Side chains at the interface of a minibinder and a type I restriction endonuclease R subunit

The starting design is a 63-residue minibinder that lays two helices against a mostly hydrophobic patch of helix and strand on its target, subunit R of a type I restriction endonuclease from Cyclobacteriaceae. All structures and binding effects here are computed, not measured.

The target sequence, which may be one domain of the subunit: MNQEDFPPFPFPQLTIPTFEPRLDFKEDKWWIFDSLRKKFLVLTPEEWVRQHWIQFLILGKNYPKGLFSIEKGMKYNSLQKRTDVLVFDRNGLPYLLIECKAPEVKLNAQVLSQAMTYLHRIECPHLILSNGLNHLVFSWSEKENKLLQSQDLPKSPN

The starting binder: MFSEESEEDFLEEFKEFLEFFIQAYAIFKALYDNSDDPEDRRELIEEFLKILKELFEEFLKSQ

This is the structural model for those sequences.
């Protein structure tokens, strides 16, 4: 691997706060270190968005690392892809779900369908839909007893 | 006609269905408002109506 002559990095700058990624280039692909799984993952546009959210929540919002769900080695199908970030509260209940899409993917009907699948299965007070450039945040409002679009990110669970 | 106990159960289940529908609508509206492409908006409407139909059918089965 040529450290001084790394191939072009094809992943765009996002609107999520930056972090210092641990990167490697091998097998003609970029890889990124996932501090939750403690291993390198193949870096895709979607994984780029996901890792930005994980690190922003941990470093920027003081989310406890131990509350993140660690989903094991799923290869695929479309229903089993691990494009989400799931954070639990200290009582072990779902707290925040983030649906991550690649930056070139519009937030459209497919995202609606996938978000509804999560809401049907998981009662989660906070939901974020993000392609790394545009973000939609929803939080349960106790006052209005319904889910509302929010301009603020949820606070760290405890 | 339902008994009073059966009517209370139905109304509570119907309220839960409506609450889930309201959550679904909030997400749909945000995605719709975020889009400026008419075809994407049409697909969002179609997907929302499909989801609503499926939710309503599931509610009826639970009765």
């Amino acid at each position: 691997m040529n450290q001084e002559d790394f191939p072009p990095f094809p992943f765009p700058q996002l609107t999520i706060p930056t972090f210092e990624p641990r990167l490697d280039f091998k097998e003609d692909k970029w890889w990124i270190f996932d501090s939750l799984r403690k291993k390198f993952l193949v870096l895709t546009p979607e994984e780029w968005v996901r890792q930005h959210w994980i690190q922003f929540l941990i470093l920027g919002k003081n989310y406890p690392k131990g509350l993140f769900s660690i989903e094991k080695g799923m290869k695929y199908n479309s229903l089993q892809k691990r494009t989400d970030v799931l954070v639990f509260d200290r009582n072990g209940l779902p707290y925040l779900l983030i649906e991550c899409k690649a930056p070139e993917v519009k937030l459209n009907a497919q995202v609606l369908s996938q978000a509804m699948t999560y809401l049907h299965r998981i009662e989660c007070p906070h939901l974020i839909l993000s392609n790394g450039l545009n973000h939609l945040v929803f939080s349960w409002s106790e006052k209005e007893n319904k889910l509302l679009q929010s301009q603020d990110l949820p606070k760290s669970p405890n | 006609m339902f008994s009073e106990e059966s009517e209370e159960d139905f109304l509570e289940e119907f309220k839960e269905f409506l609450e889930f529908f309201i959550q679904a609508y909030a997400i749909f509206k945000a995605l719709y408002d975020n889009s400026d492409d008419p075809e994407d908006r049409r697909e969002l409407i179609e997907e929302f109506l499909k989801i609503l139909k499926e939710l309503f059918e599931e509610f009826l089965k639970s009765q």

On binder helix 1, Phe20 lies against target Met116, Leu119 and His120, while Ile27 and Leu31 reach into a nonpolar surface that includes Leu112, Leu127, Leu136 and Phe138. Binder helix 2 brings Leu44, Glu47 and Ile51 around target Leu112, and binder Asp37 and Asp40 form salt bridges with target Lys106. Each variant is built on the current lead, initially this design, and compared with it.

If M1L+F48R is made, binding is predicted to improve. Binder position 1 has no stable target contact as methionine or leucine, and position 48 only grazes target Leu112 as phenylalanine or arginine. Elsewhere, binder Gln23 gains hydrogen bonds to the target backbone at Asn145 and Leu147, while binder Asp37 loses its salt bridge. The mutated residues' own contacts don't explain the gain. This variant becomes the current lead.

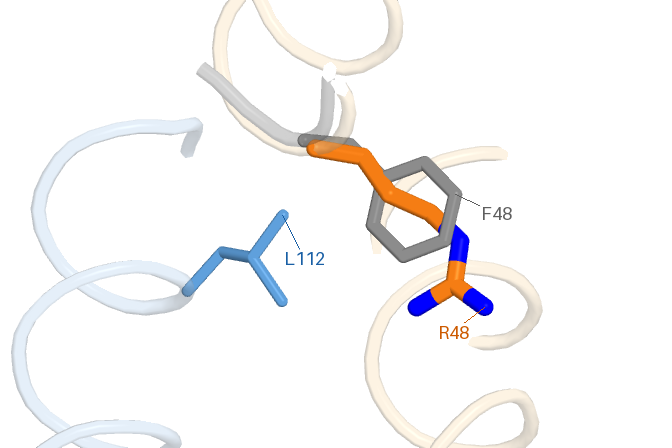
F48R beside target Leu112, with the old side chain in gray, the new one in orange and the target in blue. These views use one predicted model apiece and draw its polar contacts as dashes; the text goes by what most predictions agree on, which may be fewer bonds.

The E47M+R48L variant is expected to associate much more readily than the current lead. Binder Met47 covers the same target residues as the glutamate, Ala109, Leu112 and Ser113, but gives up the hydrogen bond to Ser113. Binder Leu48, like the arginine, only brushes Leu112. Nonpolar side chains may be cheaper to bury here than charges, which must shed water, though neither mutation can be credited separately. Binder Asp37 also regains its salt bridge, and Gln23 loses its new hydrogen bonds. Both mutations are carried forward.

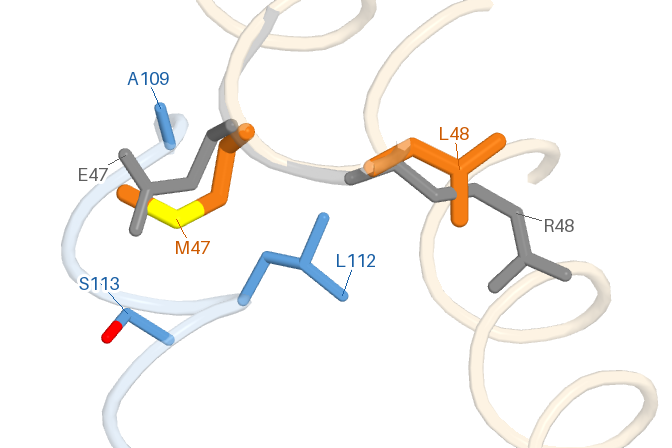
E47M+R48L with target Ala109, Leu112 and Ser113.

With F28I+E58H, the binder is predicted to grip the target far worse. In the lead, binder Phe28 rests against target Leu112 and binder Glu58 hydrogen-bonds to target His120. The variant cannot be placed reliably, so there are no new contacts to inspect. One possibility is that a shorter, beta-branched isoleucine cannot fill the space of the ring. The lead stays as it is.

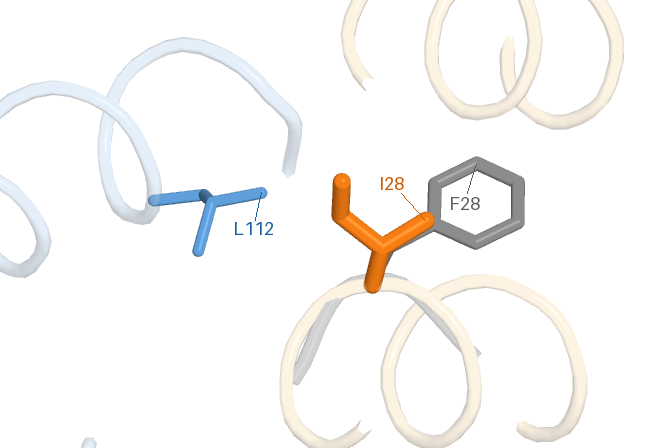
F28I next to target Leu112.

Taken as a pair, F20W+I27M appears in the model to strongly disfavor binding. Binder Trp20 keeps the phenylalanine's partners, target Met116, Leu119 and His120. Binder Met27 keeps target Phe138 but exchanges Leu112, Leu127 and Leu147 for Ala115 and Leu119. That suggests a flexible methionine fits this hollow less well than a compact isoleucine, although the bulk of tryptophan could also be responsible. Neither is kept.

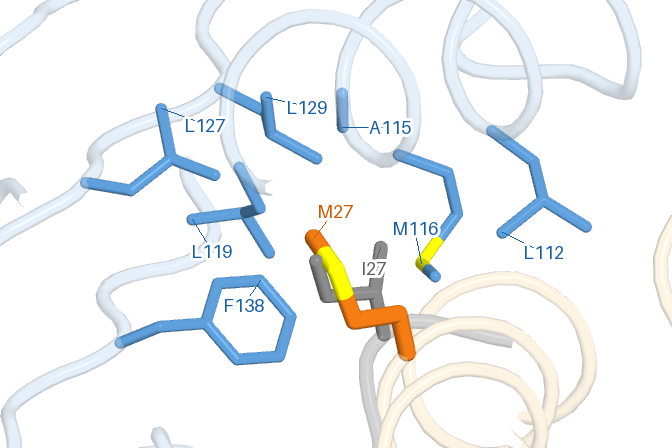
I27M among target Leu112, Ala115, Leu119, Leu127 and Phe138.

For A26H+L44Y, the computed verdict is a severely impaired binder. Binder Ala26 sits just within reach of target Phe138 and Leu147, and binder Leu44 nestles against target Asn108, Ala109 and Leu112. Both become larger, partly polar rings, and no dependable bound arrangement emerges. Crowding at either site is a plausible cause, and the variant is dropped.

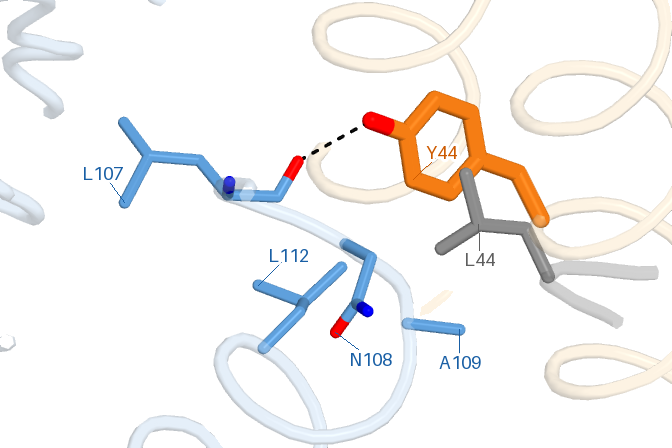
L44Y with target Leu107, Asn108, Ala109 and Leu112.

If I27A+I51A is made, predicted binding is much poorer. Binder Ile27 spans target Leu112, Leu127, Phe138 and Leu147, while binder Ile51 covers target Leu112 and Met116. With alanines there, the complex has no trustworthy structure. Cutting both side chains to a methyl group probably removes much of the buried nonpolar surface that holds the proteins together. Both isoleucines stay.

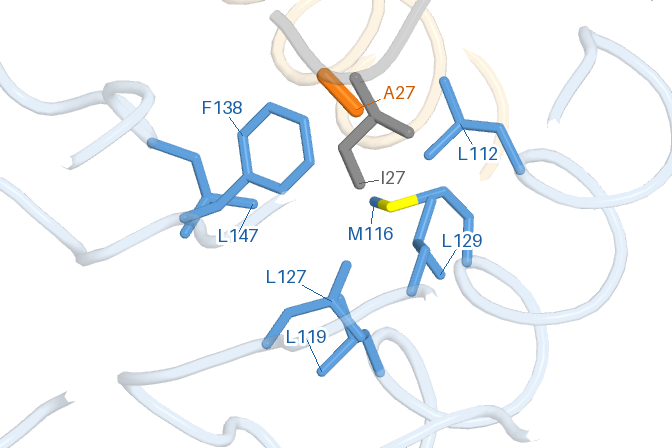
I27A surrounded by target residues including Leu112, Leu127, Phe138 and Leu147.

The Q23L+I51M variant is expected to associate less readily than the current lead. Binder Leu23 keeps target Leu147 but leaves Trp140 for Met116 and Leu119. Binder Met51 touches the same residues as the isoleucine, and the hydrogen bond from binder Glu58 to target His120 disappears. The contacts don't single out a cause, but a greasier side chain on a greasy surface is evidently no guarantee of improvement. The lead is unchanged.

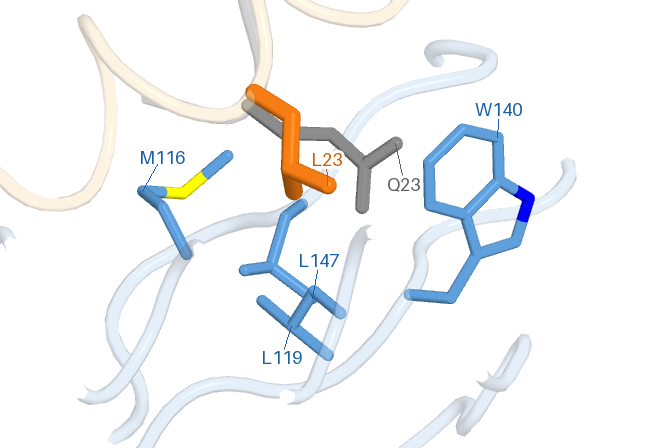
Q23L with target Met116, Leu119, Trp140 and Leu147.

With E16K+E19R+L49I, the modelled binder grips the target better. None of the three original residues has a lasting target contact, and neither does Lys16 or Ile49. Binder Arg19, however, lies against target Trp140 and forms a salt bridge with Glu142. Arginine suits such a spot, since its long chain and flat, positive tip can cover an aromatic ring and still reach a carboxylate. Nearby, binder Ile22 gains target Trp140 and binder Gln23 gains target Met116 and Leu119, while binder Phe20 lets go of Leu119. Arg19 is the likeliest contributor, though it is not isolated here. All three mutations enter the current lead.

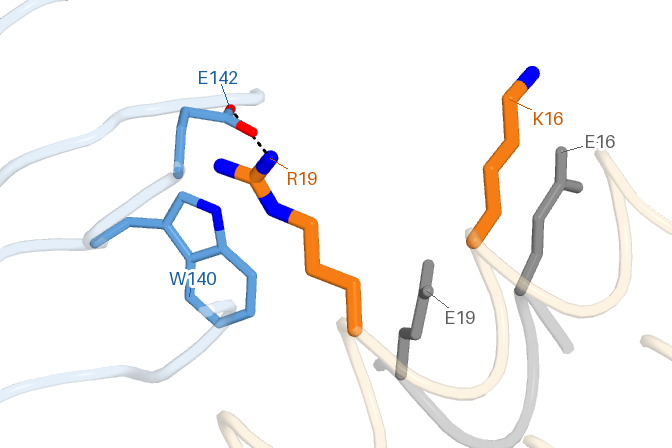
E16K+E19R, with target Trp140 and Glu142.

Taken together, R19Q+I22V is predicted to disfavor binding. Binder Gln19 holds neither target Trp140 nor Glu142, and the smaller Val22 touches target Lys146 instead of Trp140. Binder Gln23 also loses target Met116, Leu119 and Leu147. Uncovering the tryptophan and loosening this stretch of helix 1 would account for the decline, so far as contacts can. The pair is not kept.

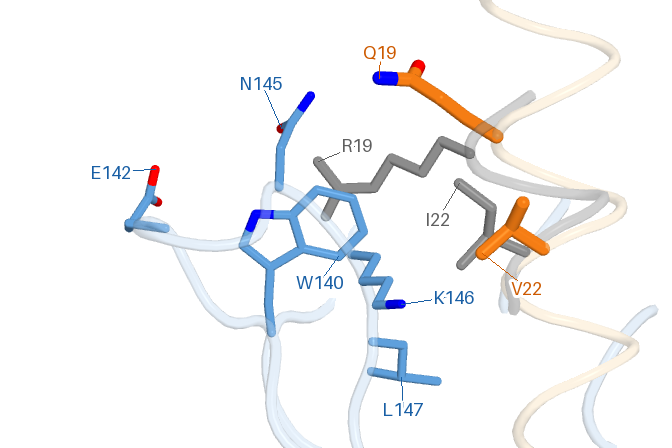
R19Q+I22V near target Trp140, Glu142 and Lys146.

The predicted verdict on R19A+I51Q is a greatly weakened binder. Binder Ala19 is too short to replace the arginine at target Trp140 and Glu142, and binder Ile22 comes off Trp140 too. Binder Gln51 keeps target Met116 and adds a hydrogen bond to Ser113, but loses Leu112. The new hydrogen bond apparently cannot pay for what is given up at the two sites. The lead stands.

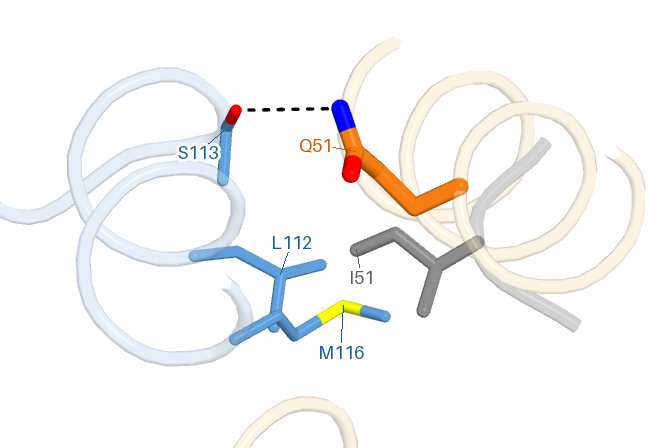
I51Q with target Leu112, Ser113 and Met116.

If F20L+K53R is made, binding is expected to be comparable. Binder Phe20 touches only target His120 in the current lead, whereas Leu20 also reaches Met116 and Leu119. Binder position 53 has no steady partner as lysine or arginine. Position 20 seems not to need an aromatic ring, and extra contacts need not mean tighter predicted binding. Neither mutation is adopted.

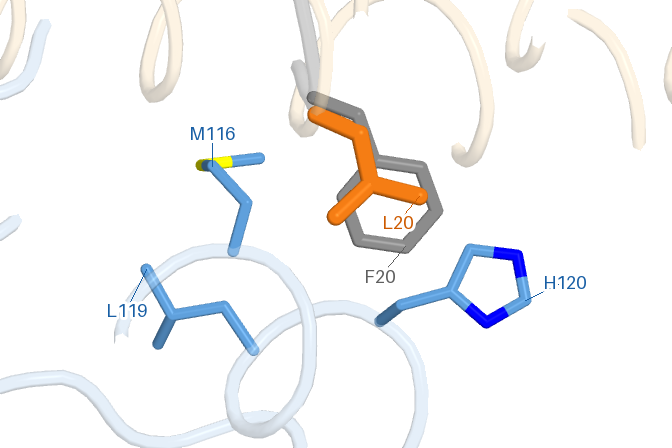
F20L with target Met116, Leu119 and His120.

The Q23F+I27M+A30Y variant is predicted to associate far less readily. Binder Phe23 exchanges target Met116 for Phe138, Met27 exchanges target Leu147 for Met116, and Tyr30 leaves target Phe138 for Leu136 and Gln151. Meanwhile binder Phe28 and Leu31 both lose target Leu112. Large rings along this face may lever helix 1 away from that central leucine, though methionine at 27 is again a suspect. The variant is discarded.

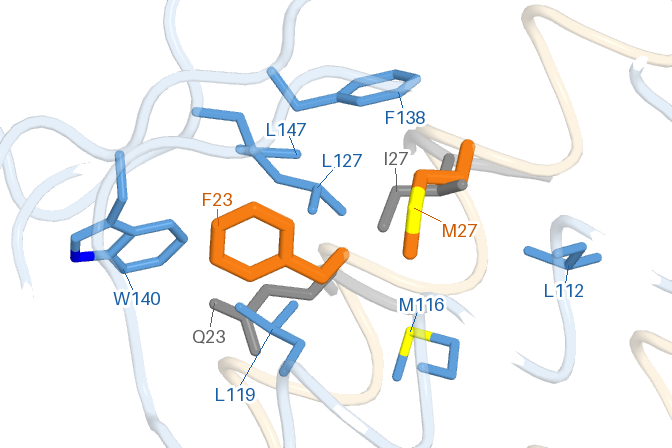
Q23F+I27M among target Leu112, Met116, Phe138, Trp140 and Leu147.

With Q23A+K61D, the computed grip on the target is about the same. Binder Ala23 still touches target Trp140 and Leu147 but no longer Met116 or Leu119, and binder position 61 has no regular contact before or after. Binder Arg19 trades its salt bridge for a hydrogen bond to target Asn145. Both the glutamine's reach and that salt bridge therefore look dispensable. The lead is retained.

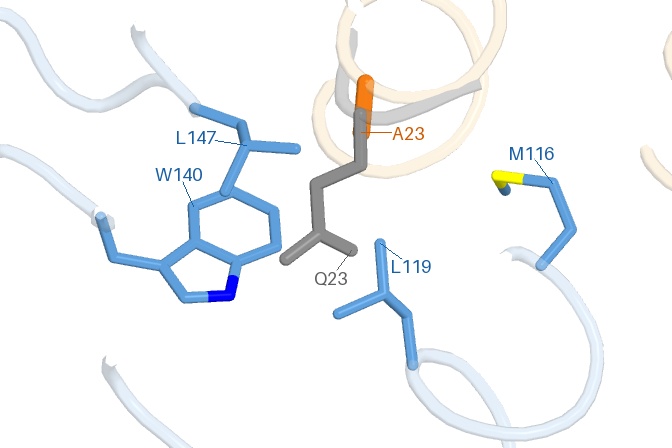
Q23A with target Met116, Leu119, Trp140 and Leu147.

As a pair, F20L+I22R appears binding-neutral in the model. Binder Leu20 adds target Met116 to its His120 contact, while binder Arg22 leaves target Trp140 to hydrogen-bond with the backbone of Asn145. The salt bridge of binder Arg19 is again lost without a net penalty. Position 22 behaves like a rim site, where a charge can presumably stay hydrated. Nothing is carried forward.

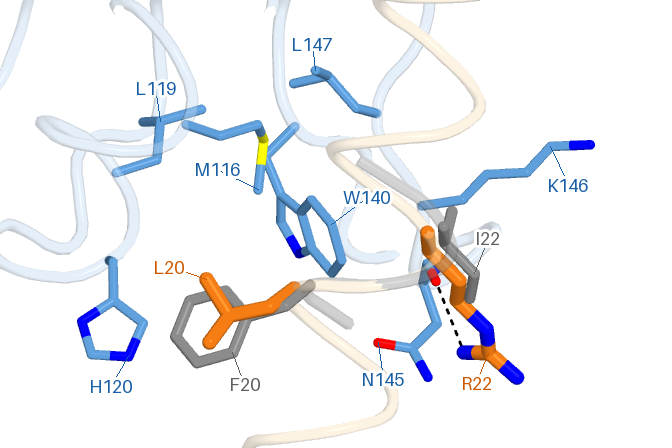
F20L+I22R near target Met116, His120, Trp140 and Asn145.

For K29E+N34A, the prediction is an equivalent binder. Neither binder position engages the target consistently, in the lead or in the variant. That fits with a charge reversal and the loss of an amide passing almost unnoticed. The current lead stays.

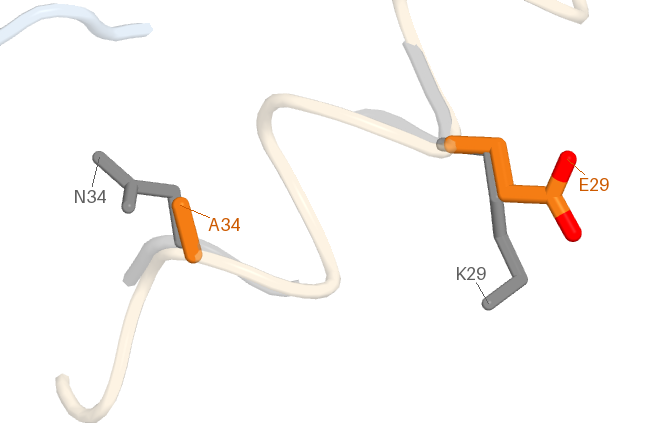
K29E+N34A on the binder, with no target residue close enough to draw.

If F20L+I22F+I27V is made, modelled binding remains comparable. Binder Leu20 keeps target His120, while Phe22 loses target Trp140 and finds no stable replacement. Binder Val27 holds target Leu112 and Phe138 but falls short of Leu127 and Leu147. Valine shares isoleucine's beta-branched shape, which may be why this variant holds up where those with alanine or methionine at 27 do not. It does not replace the lead.

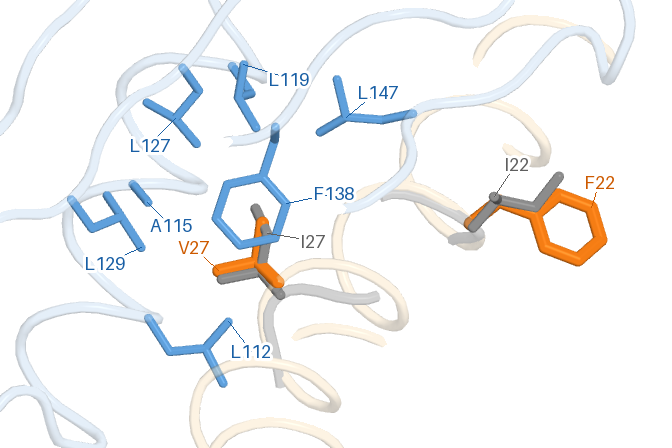
I22F+I27V, with target residues including Leu112, Leu127, Phe138 and Leu147.

The L44K+M47E variant is expected to associate less readily than the current lead. Binder Lys44 gains a hydrogen bond to the backbone of target Leu107 but loses Leu112, and binder Glu47 restores the original hydrogen bond to target Ser113. The salt bridge between binder Asp40 and target Lys106 disappears. As with the earlier gain from E47M+R48L, the suggestion is that nonpolar cover around Leu112 is worth more than hydrogen bonds from charged side chains. Leu44 and Met47 remain in the binder.

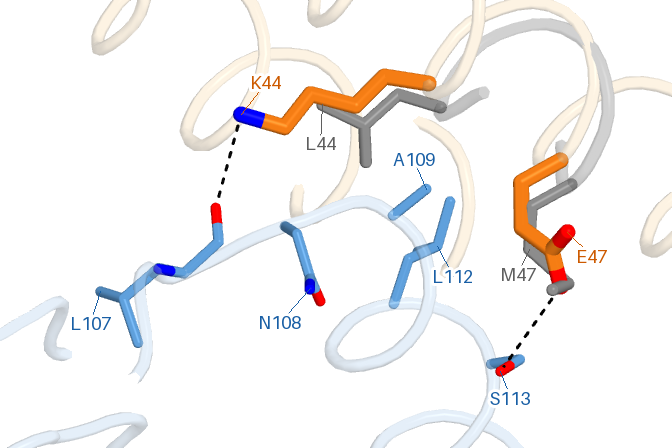
L44K+M47E with target Leu107, Asn108, Ala109, Leu112 and Ser113.

With A26V+E58G, the binder is predicted to hold the target about as well. Binder Val26 touches target Phe138 and Leu148 in place of Leu147, and Gly58 cannot make the glutamate's hydrogen bond to target His120. Binder Arg19 also loses its salt bridge. This tolerance hints that F28I drives the earlier F28I+E58H result, although glycine and histidine need not behave alike. The lead is unchanged.

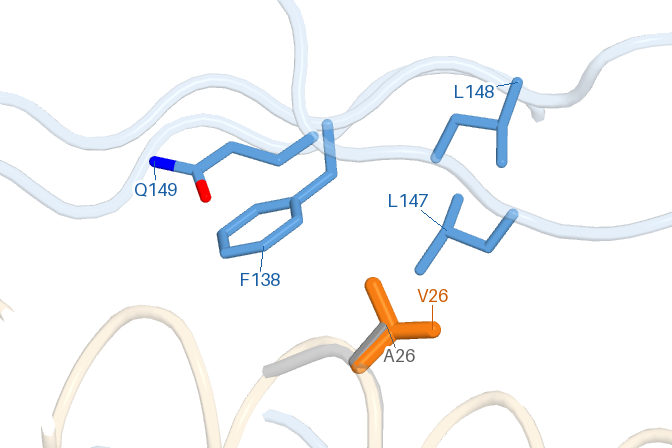
A26V beside target Phe138, Leu147, Leu148 and Gln149.

In combination, Q23K+L44M is computed to disfavor binding. Binder Lys23 keeps target Met116, Trp140 and Leu147 but loses Leu119, and brings a charge to largely nonpolar surroundings. Binder Met44 keeps target Asn108 and Ala109 but, like lysine before it, loses Leu112. Either change could explain the drop, and neither is kept.

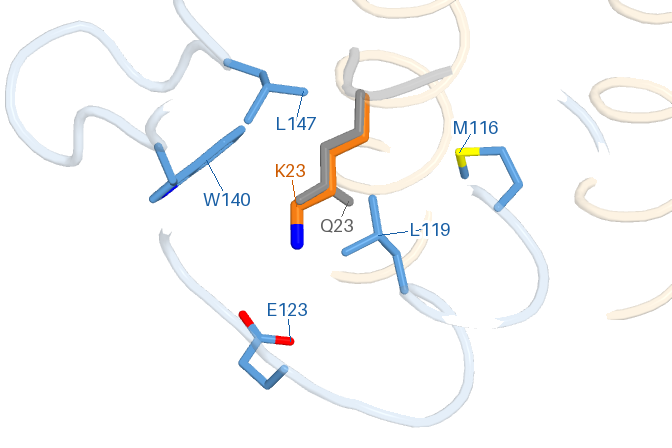
Q23K with target Met116, Leu119, Glu123, Trp140 and Leu147.

The best design overall is the lead established by E16K+E19R+L49I, which differs from the start by M1L+E16K+E19R+E47M+F48L+L49I. It is predicted to bind far better than the starting design, and its interface is modelled with confidence.

Its sequence: LFSEESEEDFLEEFKKFLRFFIQAYAIFKALYDNSDDPEDRRELIEMLIKILKELFEEFLKSQ

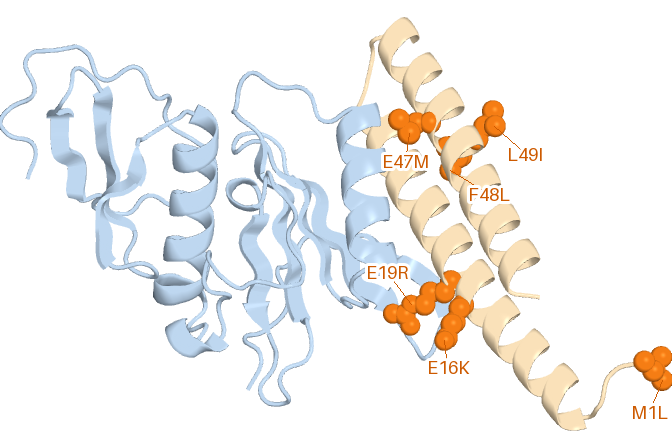
The whole final complex, with the target in pale blue, the binder in pale orange and the side chains that differ from the start as orange spheres.

For this target, the predictions favor close-fitting nonpolar cover over Leu112, Met116 and the adjoining strand surface around Phe138 and Leu147. Since every variant combines mutations, the preferences at single positions are inferences. At the center, binder position 27 does best with a beta-branched isoleucine or valine, supported by Phe28 and the unvaried Ala24 and Leu31. On helix 2, the favored set is Leu44, Met47 and Ile51, all touching target Leu112, with leucine alongside at 48.

Toward the edge, the predictions favor arginine at binder position 19, perhaps more for its contact with target Trp140 than for the salt bridge to Glu142, which several equivalent variants lack. There is latitude elsewhere on the binder: phenylalanine or leucine at 20, quite different side chains at 22, glutamine or alanine at 23, and alanine or valine at 26. What the predictions argue against, in the combinations tried, is bulky rings at 23, 26, 30 and 44, methionine or alanine at 27 and 51, and charged or polar replacements at 44, 47 and 51, even when they offer a new hydrogen bond.